# Nanobody substitutions against a bacterial HigA family antidote protein

Target, a HigA family addiction module antidote protein: MFRRAVHPGEILQGELAELDVTPTEFARQVDVPPNRVSQIIAGKRSVTSDTALRFGHWFGVDPQFWLNLQAQFDLAAAEESVGAAVRALPTAPNLS

Starting nanobody (VHH): QVQLQESGGGLVQAGGSLRLSCAASGRTSDIVIMGWYRQAPGKERELVATIILRATAYYADSVRGRFTIARDNAKNTVYLQMNSLNPEDTAVYYCNAVSLGSRPGGFDEYWGQGTQVTVSS

Structure prediction before any mutation:
Amino acid sequence: MFRRAVHPGEILQGELAELDVTPTEFARQVDVPPNRVSQIIAGKRSVTSDTALRFGHWFGVDPQFWLNLQAQFDLAAAEESVGAAVRALPTAPNLS
Amino acid sequence: QVQLQESGGGLVQAGGSLRLSCAASGRTSDIVIMGWYRQAPGKERELVATIILRATAYYADSVRGRFTIARDNAKNTVYLQMNSLNPEDTAVYYCNAVSLGSRPGGFDEYWGQGTQVTVSS
Repeated sequence: MFRRAVHPGEILQGELAELDVTPTEFARQVDVPPNRVSQIIAGKRSVTSDTALRFGHWFGVDPQFWLNLQAQFDLAAAEESVGAAVRALPTAPNLS
Repeated sequence: QVQLQESGGGLVQAGGSLRLSCAASGRTSDIVIMGWYRQAPGKERELVATIILRATAYYADSVRGRFTIARDNAKNTVYLQMNSLNPEDTAVYYCNAVSLGSRPGGFDEYWGQGTQVTVSS
């Protein structure tokens, strides 16, 4: 699996390049503003559920793929930012 | 459930080439990533190359420029073209596949049995 968290935009960029589809034309085909696609490719904007549906439909892949990538990226970023502080917090008591 | 079958390994002289193949069978419609890892004796298994969806490829630095990964979606098969082989490439090569998991946010991993590649000087 990935050894580093990969932003969905990196995958999007690679796939569009292989298909010889510009980000602007892709944005038109999935009916979103071109700046949304460019910001996702740059890693500055998250893939939300609406965007995941549009990407999933266009690529012919379950939209969950895009959401899973985004979730893993976000969690890795959060871990780097607050992981140590969170691990110092208490946990819930055992239920058994 | 996904089953992976590697082929194409063997003995080759340094400077030579080999092409590995990995055919996926079973529930293949959910496979989103395929790739190759290798493990030399006494070393940890390491990533060699992956291909995501149809085309997005990543390579370990040690193989960049010498190895090429490609996927034939119609055959559910991934290939690793290995050129300019050297003795340090000697390892068991494992095919890997990643599918969307049974739970949201999850992925399932599958592994082949491995194929030996031996590069003689």

The site spans the target's N-terminal stretch, a helix carrying Glu10, Ile11, Glu15 and Glu18, and the region from Asp62 to Gln72, which is mostly helical. In the starting design, the binder's CDR2 lies along the Glu15 helix, CDR3 reaches Met1 and Asn68, and all three CDRs meet the target's Phe65. Residues are numbered sequentially along each chain, without an antibody numbering scheme.

All structures and effects here come from computational prediction and may differ from real binding. Each variant is built on and compared with the baseline, the best design up to that point.

## Phenylalanine 107 to leucine

With phenylalanine 107 to leucine in CDR3, the binder is expected to bind about as tightly. Phe107 rests against the target's Met1, Asn68 and Gln72, whereas leucine reaches only Met1. The binder's Gly105 also loses its hydrogen bond to the target's Asn68. These losses have little apparent cost, and phenylalanine stays.

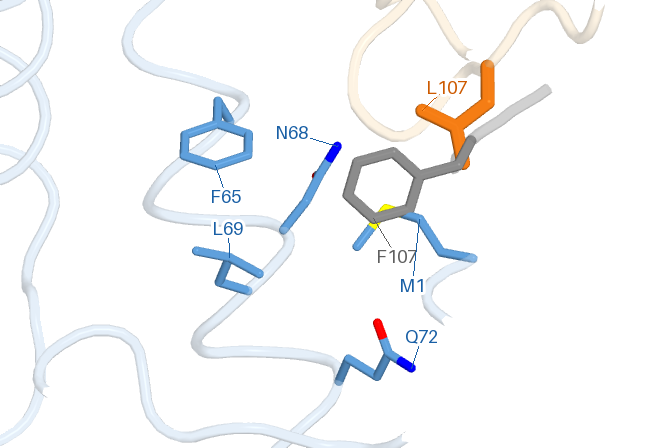
Phenylalanine 107 to leucine near Met1, Asn68 and Gln72, with the old side chain gray, the new one orange and target residues blue. These views use one predicted model apiece and draw its polar contacts as dashes; the text counts only contacts that most of the models share.

## Threonine 56 to valine

Next to the baseline, the threonine 56 to valine variant is predicted to bind the target about equally well. This CDR2 threonine hydrogen-bonds with the target's Glu15. Valine has a similar shape but no hydroxyl, and lies against the target's Glu15 and Glu18 instead. Packing may compensate for the lost bonds. The baseline is unchanged.

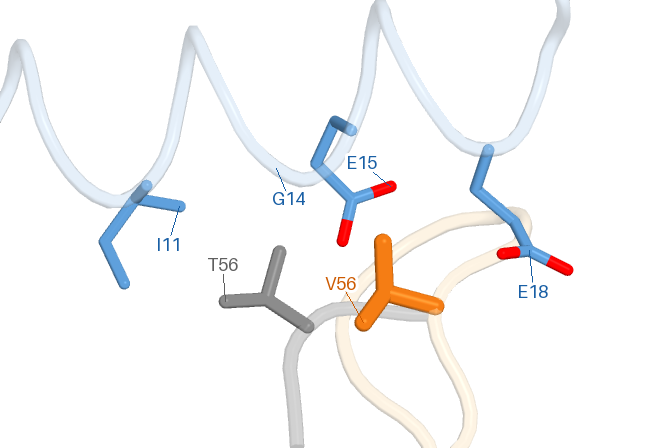
Threonine 56 to valine beside the target's Ile11, Gly14, Glu15 and Glu18.

## Phenylalanine 107 to tryptophan

Owing to phenylalanine 107 to tryptophan, the modelled complex strengthens greatly. The indole keeps contact with the target's Met1 and Asn68, extends to Phe65 and Leu69, and hydrogen-bonds to Gln72. A broad ring with a hydrogen-bond donor seems to suit this mixed hydrophobic and polar surface, offering what neither phenylalanine nor leucine can. This variant becomes the baseline.

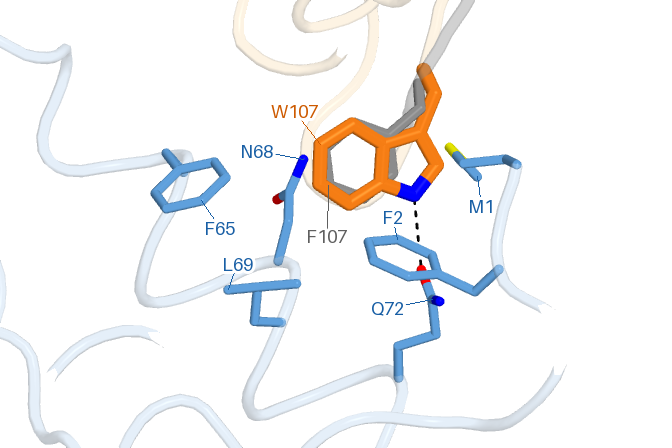
Phenylalanine 107 to tryptophan among the target's Met1, Phe65, Asn68, Leu69 and Gln72.

## Arginine 54 to asparagine

With arginine 54 to asparagine in CDR2, the binder is expected to bind about as tightly. Both residues bond to the target's Glu15 through their backbone, and asparagine adds a hydrogen bond to the backbone of the target's Phe59. The pose shifts, bringing CDR1 to the target's Gln64 and Asn68 but taking the binder's Val32 off Phe65. Gains and losses may cancel, and arginine stays.

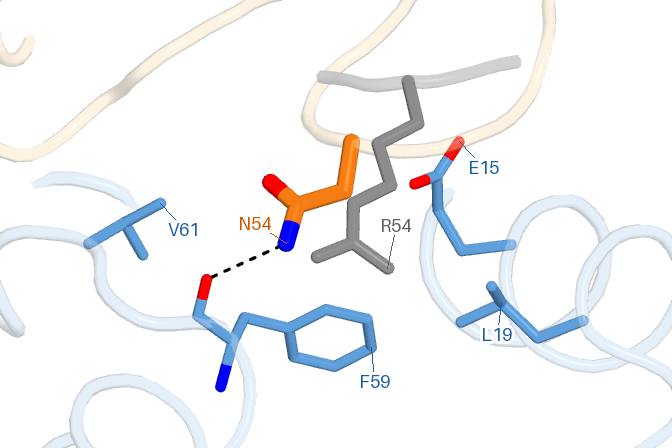
Arginine 54 to asparagine near the target's Glu15, Leu19, Phe59 and Val61.

## Valine 32 to tyrosine and valine 98 to alanine

Next to the baseline, the variant with valine 32 to tyrosine and valine 98 to alanine is predicted to bind better. In CDR1, Val32 touches only the target's Phe65, while tyrosine also covers Val61 and Asp62 and hydrogen-bonds to the Asp62 backbone. In CDR3, Ala98 meets the target's Met1 as valine does. The contacts point toward the tyrosine, but neither substitution is tested alone. Both enter the baseline.

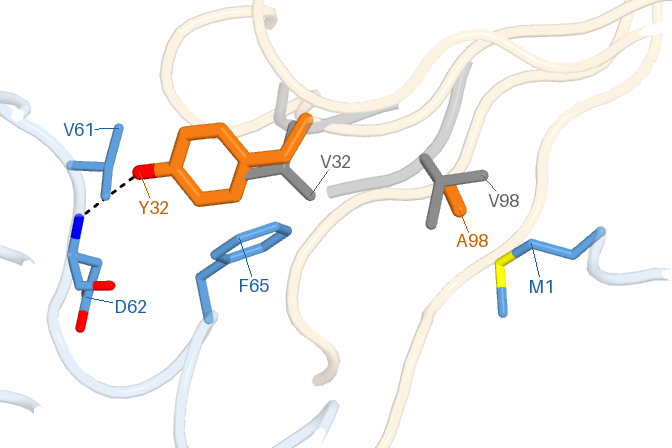
Valine 32 to tyrosine and valine 98 to alanine, with the target's Met1, Val61, Asp62 and Phe65.

## Alanine 55 to tyrosine and glycine 105 to threonine

After alanine 55 to tyrosine and glycine 105 to threonine, the modelled complex stays about as strong. Tyr55 keeps the backbone bond to the target's Glu15 and broadens contact from Glu18 to Glu15 and Leu19. Thr105 loses glycine's backbone bond to the target's Asn68 and only grazes that helix. One change may offset the other, and neither is kept.

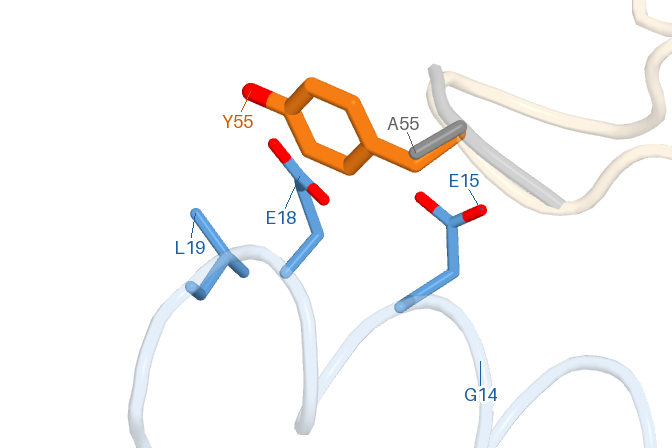
Alanine 55 to tyrosine beside the target's Glu15, Glu18 and Leu19.

## Alanine 98 to tryptophan

With alanine 98 to tryptophan, the binder is expected to bind about as tightly. The large ring finds only the target's Met1, which alanine already touches, and the binder's Glu109 loses contact with that methionine. Extra bulk seems to have little to engage here, so alanine stays.

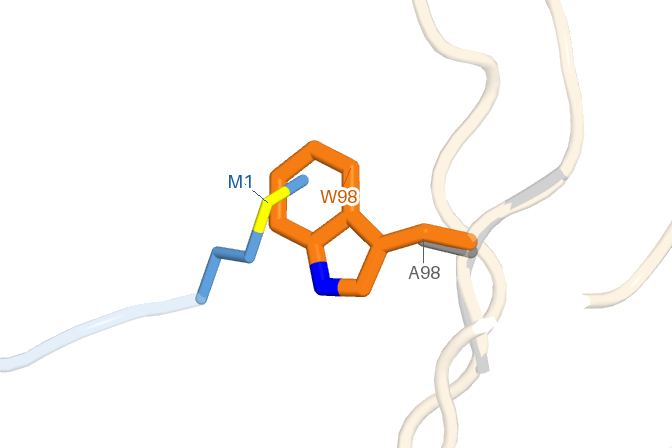
Alanine 98 to tryptophan next to the target's Met1.

## Glutamate 109 to tryptophan

Next to the baseline, the glutamate 109 to tryptophan variant is predicted to bind about equally well. Either side chain at this CDR3 position lies against the target's Met1. Elsewhere, the binder's Arg54 gains a bond to the target's Phe59 backbone, while Leu100 comes off Phe65. Trading a charge for a ring brings no evident benefit, and the baseline stands.

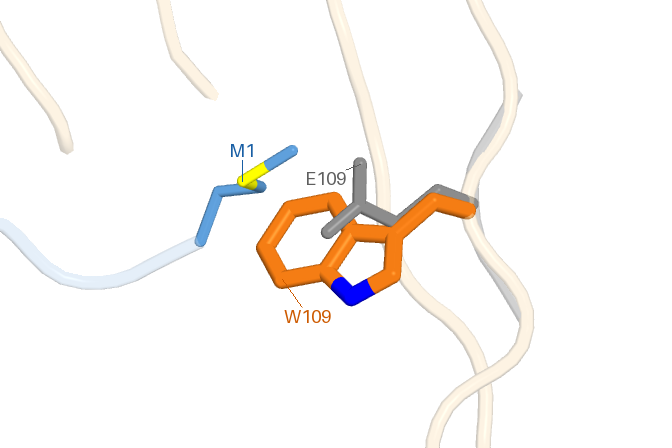
Glutamate 109 to tryptophan next to the target's Met1.

## Tyrosine 58 to leucine

After tyrosine 58 to leucine in CDR2, the modelled complex holds about as well. Tyrosine contacts the target's Val6 and Ile11 and hydrogen-bonds to Glu10. Leucine gives up that bond and settles against the target's Phe2 and Val6. Nonpolar contact appears to be an adequate replacement, but tyrosine remains in the baseline.

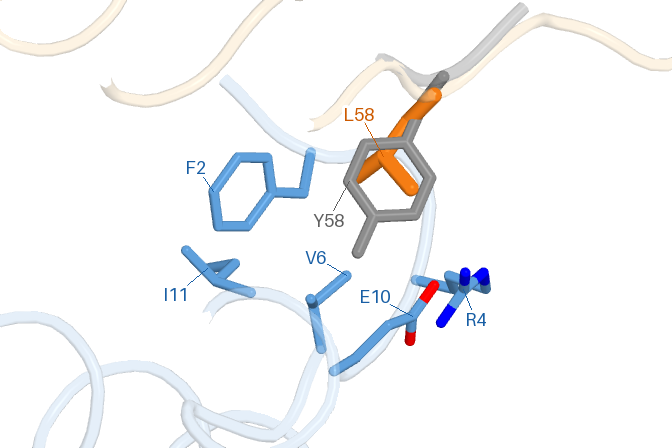
Tyrosine 58 to leucine near the target's Phe2, Val6, Glu10 and Ile11.

## Asparagine 96 to phenylalanine and glutamate 109 to leucine

With asparagine 96 to phenylalanine and glutamate 109 to leucine, the binder is expected to bind about as tightly. Phe96 makes firm contact with the target's Met1, which asparagine only brushes, and Leu109 touches it as glutamate does. The binder's Ala98 loses that same contact. A more hydrophobic setting for this terminal, probably mobile residue seems to add little. Neither substitution is kept.

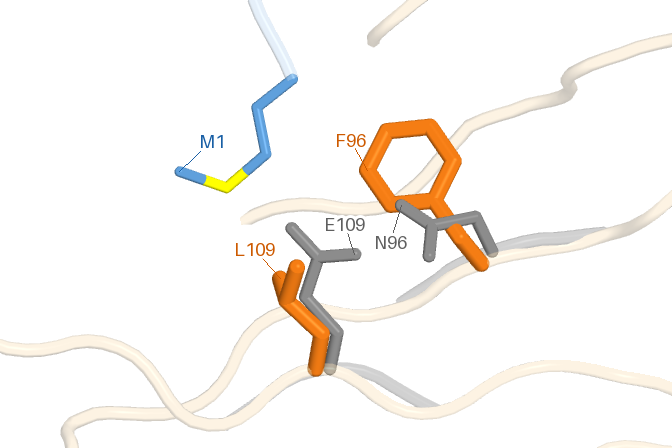
Asparagine 96 to phenylalanine and glutamate 109 to leucine around the target's Met1.

## Tyrosine 32 to arginine

Next to the baseline, the tyrosine 32 to arginine variant is predicted to bind worse. Arginine still reaches the target's Val61 and Phe65, but loses contact with Asp62 and hydrogen-bonds to the Gly60 backbone instead. No salt bridge forms with the nearby aspartate. A flat ring probably fits this patch better than a flexible charged chain, and tyrosine stays.

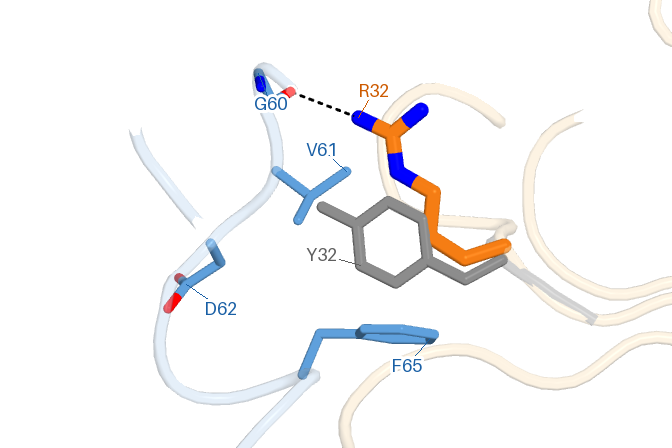
Tyrosine 32 to arginine beside the target's Gly60, Val61, Asp62 and Phe65.

## Threonine 56 to alanine and glycine 106 to histidine

Owing to threonine 56 to alanine and glycine 106 to histidine, the modelled complex weakens greatly. Ala56 keeps its own backbone bond to the target's Glu15 but loses threonine's other hydrogen bonds to Ile11 and Glu15. His106 retains the backbone bond to the target's Asn68. Since valine is tolerated at 56 on an earlier baseline, the missing hydroxyl is an incomplete explanation. Lost bulk or the histidine could also matter. Both substitutions are dropped.

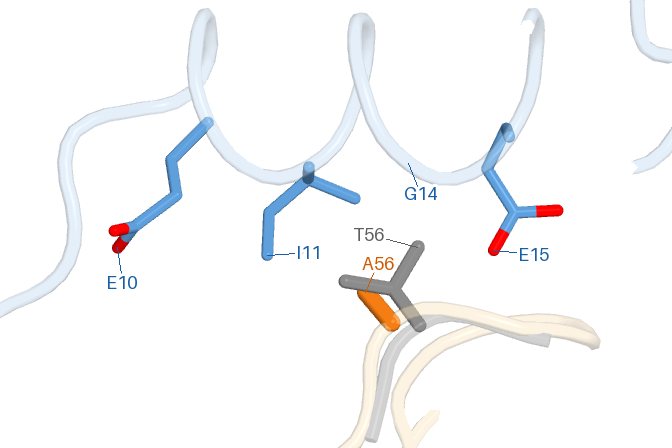
Threonine 56 to alanine against the target's Glu10, Ile11, Gly14 and Glu15.

## Alanine 55 to arginine and glycine 106 to tyrosine

With alanine 55 to arginine and glycine 106 to tyrosine, the binder is expected to bind about as tightly. Arg55 repeats alanine's contacts with the target's Glu15 and Glu18, and Tyr106 keeps the bond to the target's Asn68. Both positions hydrogen-bond through the backbone, which may explain why they accept these larger side chains. The baseline is unchanged.

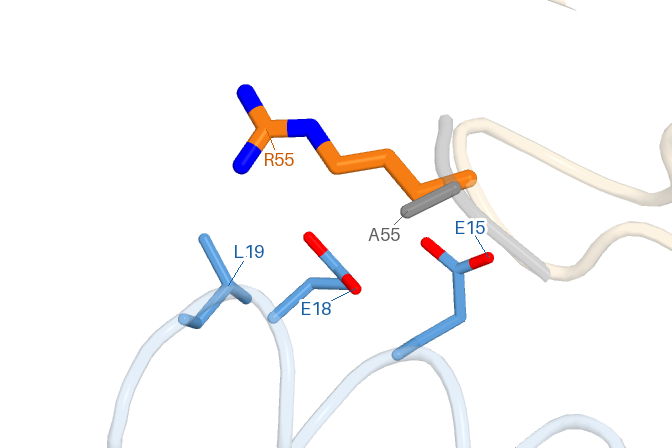
Alanine 55 to arginine near the target's Glu15, Glu18 and Leu19.

## Leucine 53 to arginine and leucine 100 to arginine

Next to the baseline, the variant with leucine 53 to arginine and leucine 100 to arginine is predicted to bind far worse. In the baseline, Leu53 nestles among the target's Ile11, Glu15, Phe65 and Trp66, and Leu100 lies over Asp62, Gln64 and Phe65. The variant cannot be placed reliably, so its contacts are unknown. Burying charge beside Phe65 is a plausible cause, though either arginine or both could be responsible. The leucines stay.

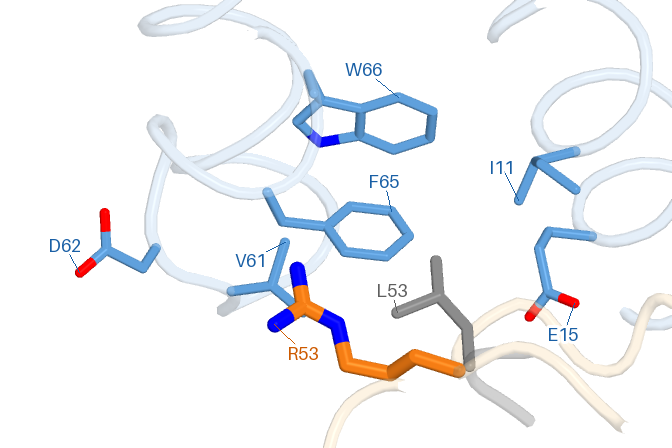
Leucine 53 to arginine, with the variant laid onto the baseline pose near the target's Ile11, Glu15, Phe65 and Trp66.

## Tyrosine 59 to leucine and asparagine 96 to aspartate

After tyrosine 59 to leucine and asparagine 96 to aspartate, the modelled complex stays about as strong. The binder's Tyr59 only skims the target's Arg3, and leucine makes no consistent contact. Asp96 forms a salt bridge with Arg3, which the binder's Ile33 and Thr50 now also meet. Meanwhile, the binder's Ile52 and Ala98 leave the target's Phe2 and Met1, respectively. The N-terminal contacts seem simply to rearrange, and neither substitution is kept.

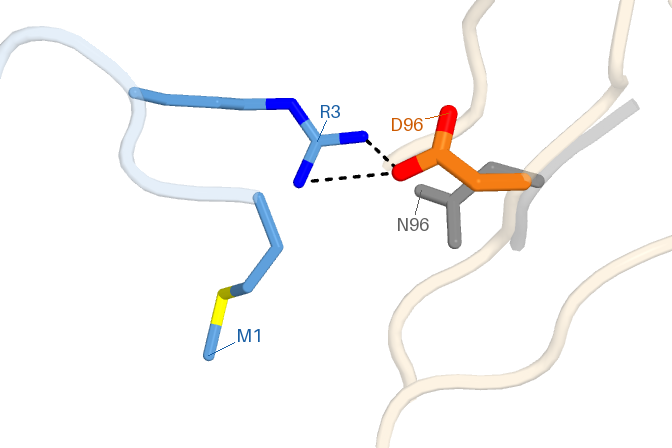
Asparagine 96 to aspartate with the target's Met1 and Arg3.

## Leucine 100 to alanine and tryptophan 107 to isoleucine

With leucine 100 to alanine and tryptophan 107 to isoleucine, the binder is expected to bind much less tightly. Ala100 keeps the target's Phe65 and gains a backbone bond to Asn68, but no longer reaches Asp62 or Gln64. Ile107 loses the target's Phe65, Asn68 and Leu69, along with the hydrogen bond to Gln72. Shrinking both side chains probably leaves this helix poorly covered, though their shares cannot be separated. The baseline stands.

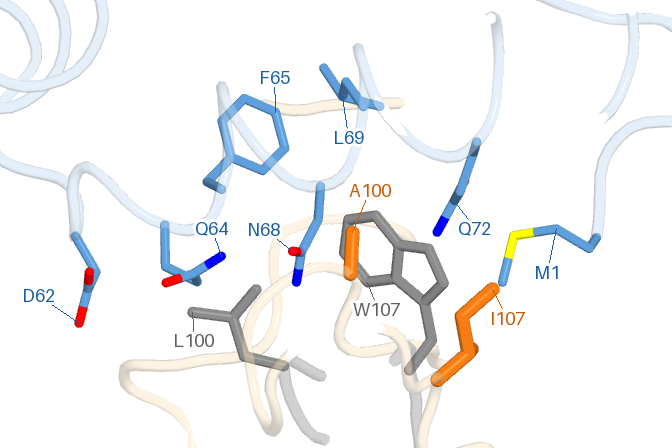
Leucine 100 to alanine and tryptophan 107 to isoleucine along the target's Asp62, Gln64, Phe65, Asn68, Leu69 and Gln72.

## Alanine 55 to lysine and leucine 100 to isoleucine

Next to the baseline, the variant with alanine 55 to lysine and leucine 100 to isoleucine is predicted to bind worse. Lys55 adds a salt bridge to the target's Glu18, while Ile100 keeps Gln64 and Phe65 but loses Asp62. Other variants accommodate large residues at 55, so isoleucine's different branching is the likelier cause, although it is not tested alone. Neither substitution is carried forward.

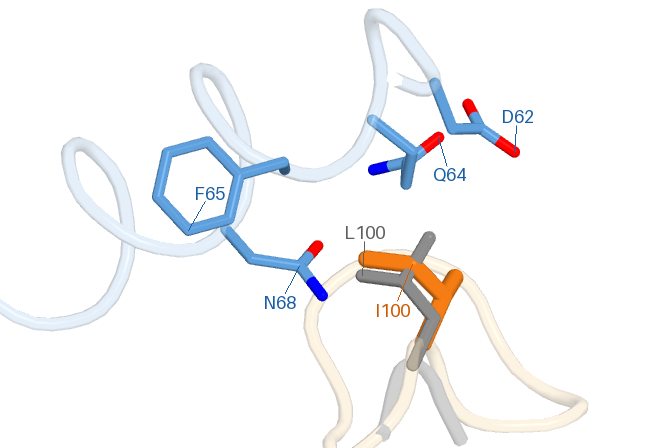
Leucine 100 to isoleucine beside the target's Asp62, Gln64, Phe65 and Asn68.

## Isoleucine 52 to tyrosine and glycine 106 to threonine

Owing to isoleucine 52 to tyrosine and glycine 106 to threonine, the modelled complex strengthens. In CDR2, Tyr52 keeps the target's Ile11 and Phe65, gives up Phe2, and gains Val6 and Leu69. Thr106 preserves the backbone bond to the target's Asn68, and the binder's Glu109 forms a salt bridge with the target's Arg3. The ring may better fill the hydrophobic space between the helices, but the gain belongs to the pair, and both enter the baseline.

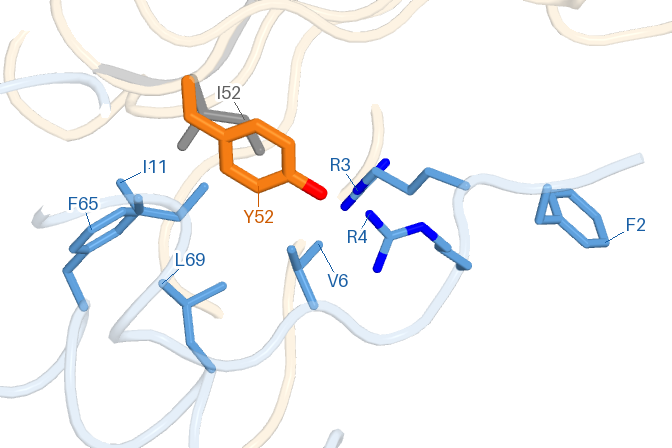
Isoleucine 52 to tyrosine among the target's Phe2, Val6, Ile11, Phe65 and Leu69.

## Tyrosine 52 to serine and threonine 106 to isoleucine

With tyrosine 52 to serine and threonine 106 to isoleucine, the binder is expected to bind much less tightly. It adopts a different pose, in which Ser52 hydrogen-bonds to the target's Glu15 and has none of tyrosine's hydrophobic contacts. Ile106 loses the bond to the target's Asn68 and makes no lasting contact. Removing the ring plausibly unseats the binder, although isoleucine may contribute. Both substitutions are dropped.

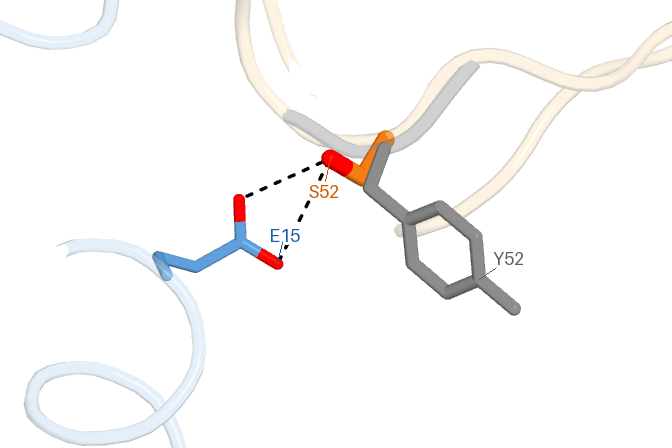
Tyrosine 52 to serine near the target's Glu15, with the baseline binder laid onto the new pose.

## The resulting design

Best design overall: QVQLQESGGGLVQAGGSLRLSCAASGRTSDIYIMGWYRQAPGKERELVATIYLRATAYYADSVRGRFTIARDNAKNTVYLQMNSLNPEDTAVYYCNAASLGSRPGTWDEYWGQGTQVTVSS

This design carries valine 32 to tyrosine, isoleucine 52 to tyrosine, valine 98 to alanine, glycine 106 to threonine and phenylalanine 107 to tryptophan. It is predicted to bind far better than the starting nanobody, and its interface is modelled with confidence.

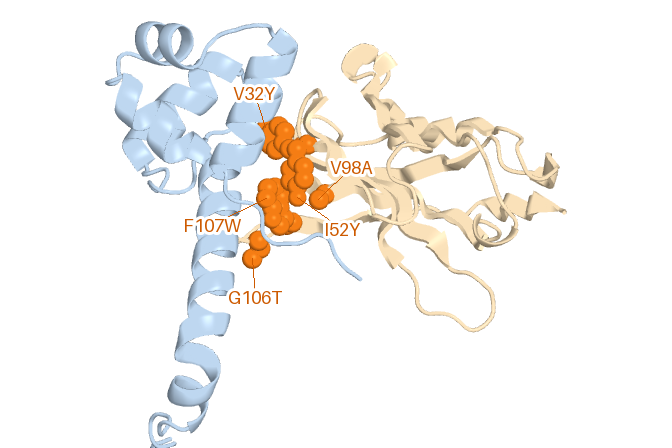
The whole final complex, with the target pale blue, the binder pale orange and side chains that differ from the start as orange spheres.

## What this target wants from a binder

The predictions favor surrounding the target's Phe65 with aromatic and aliphatic side chains. Tryptophan at binder position 107 has the clearest support, covering the target's Phe65 and Leu69 while bonding to Gln72. Tyrosine at 32 suits the target's Val61 and Asp62, and tyrosine at 52, supported only by paired substitutions, spans Val6, Ile11 and Leu69. The binder's Leu53 and Leu100 complete this core, and every variant that replaces either is predicted to bind worse, always with a second substitution present.

Around the core, the predictions favor keeping the backbone hydrogen bonds from binder positions 54 to 56 to the target's Glu15, and from 106 to Asn68. Threonine or valine serves at 56, and positions 54, 55 and 58 allow some variety. Extra bulk near the target's Met1 brings no predicted gain, and a new salt bridge does not guarantee one. The changes to avoid are arginine in the core and smaller side chains in place of those that cover Phe65.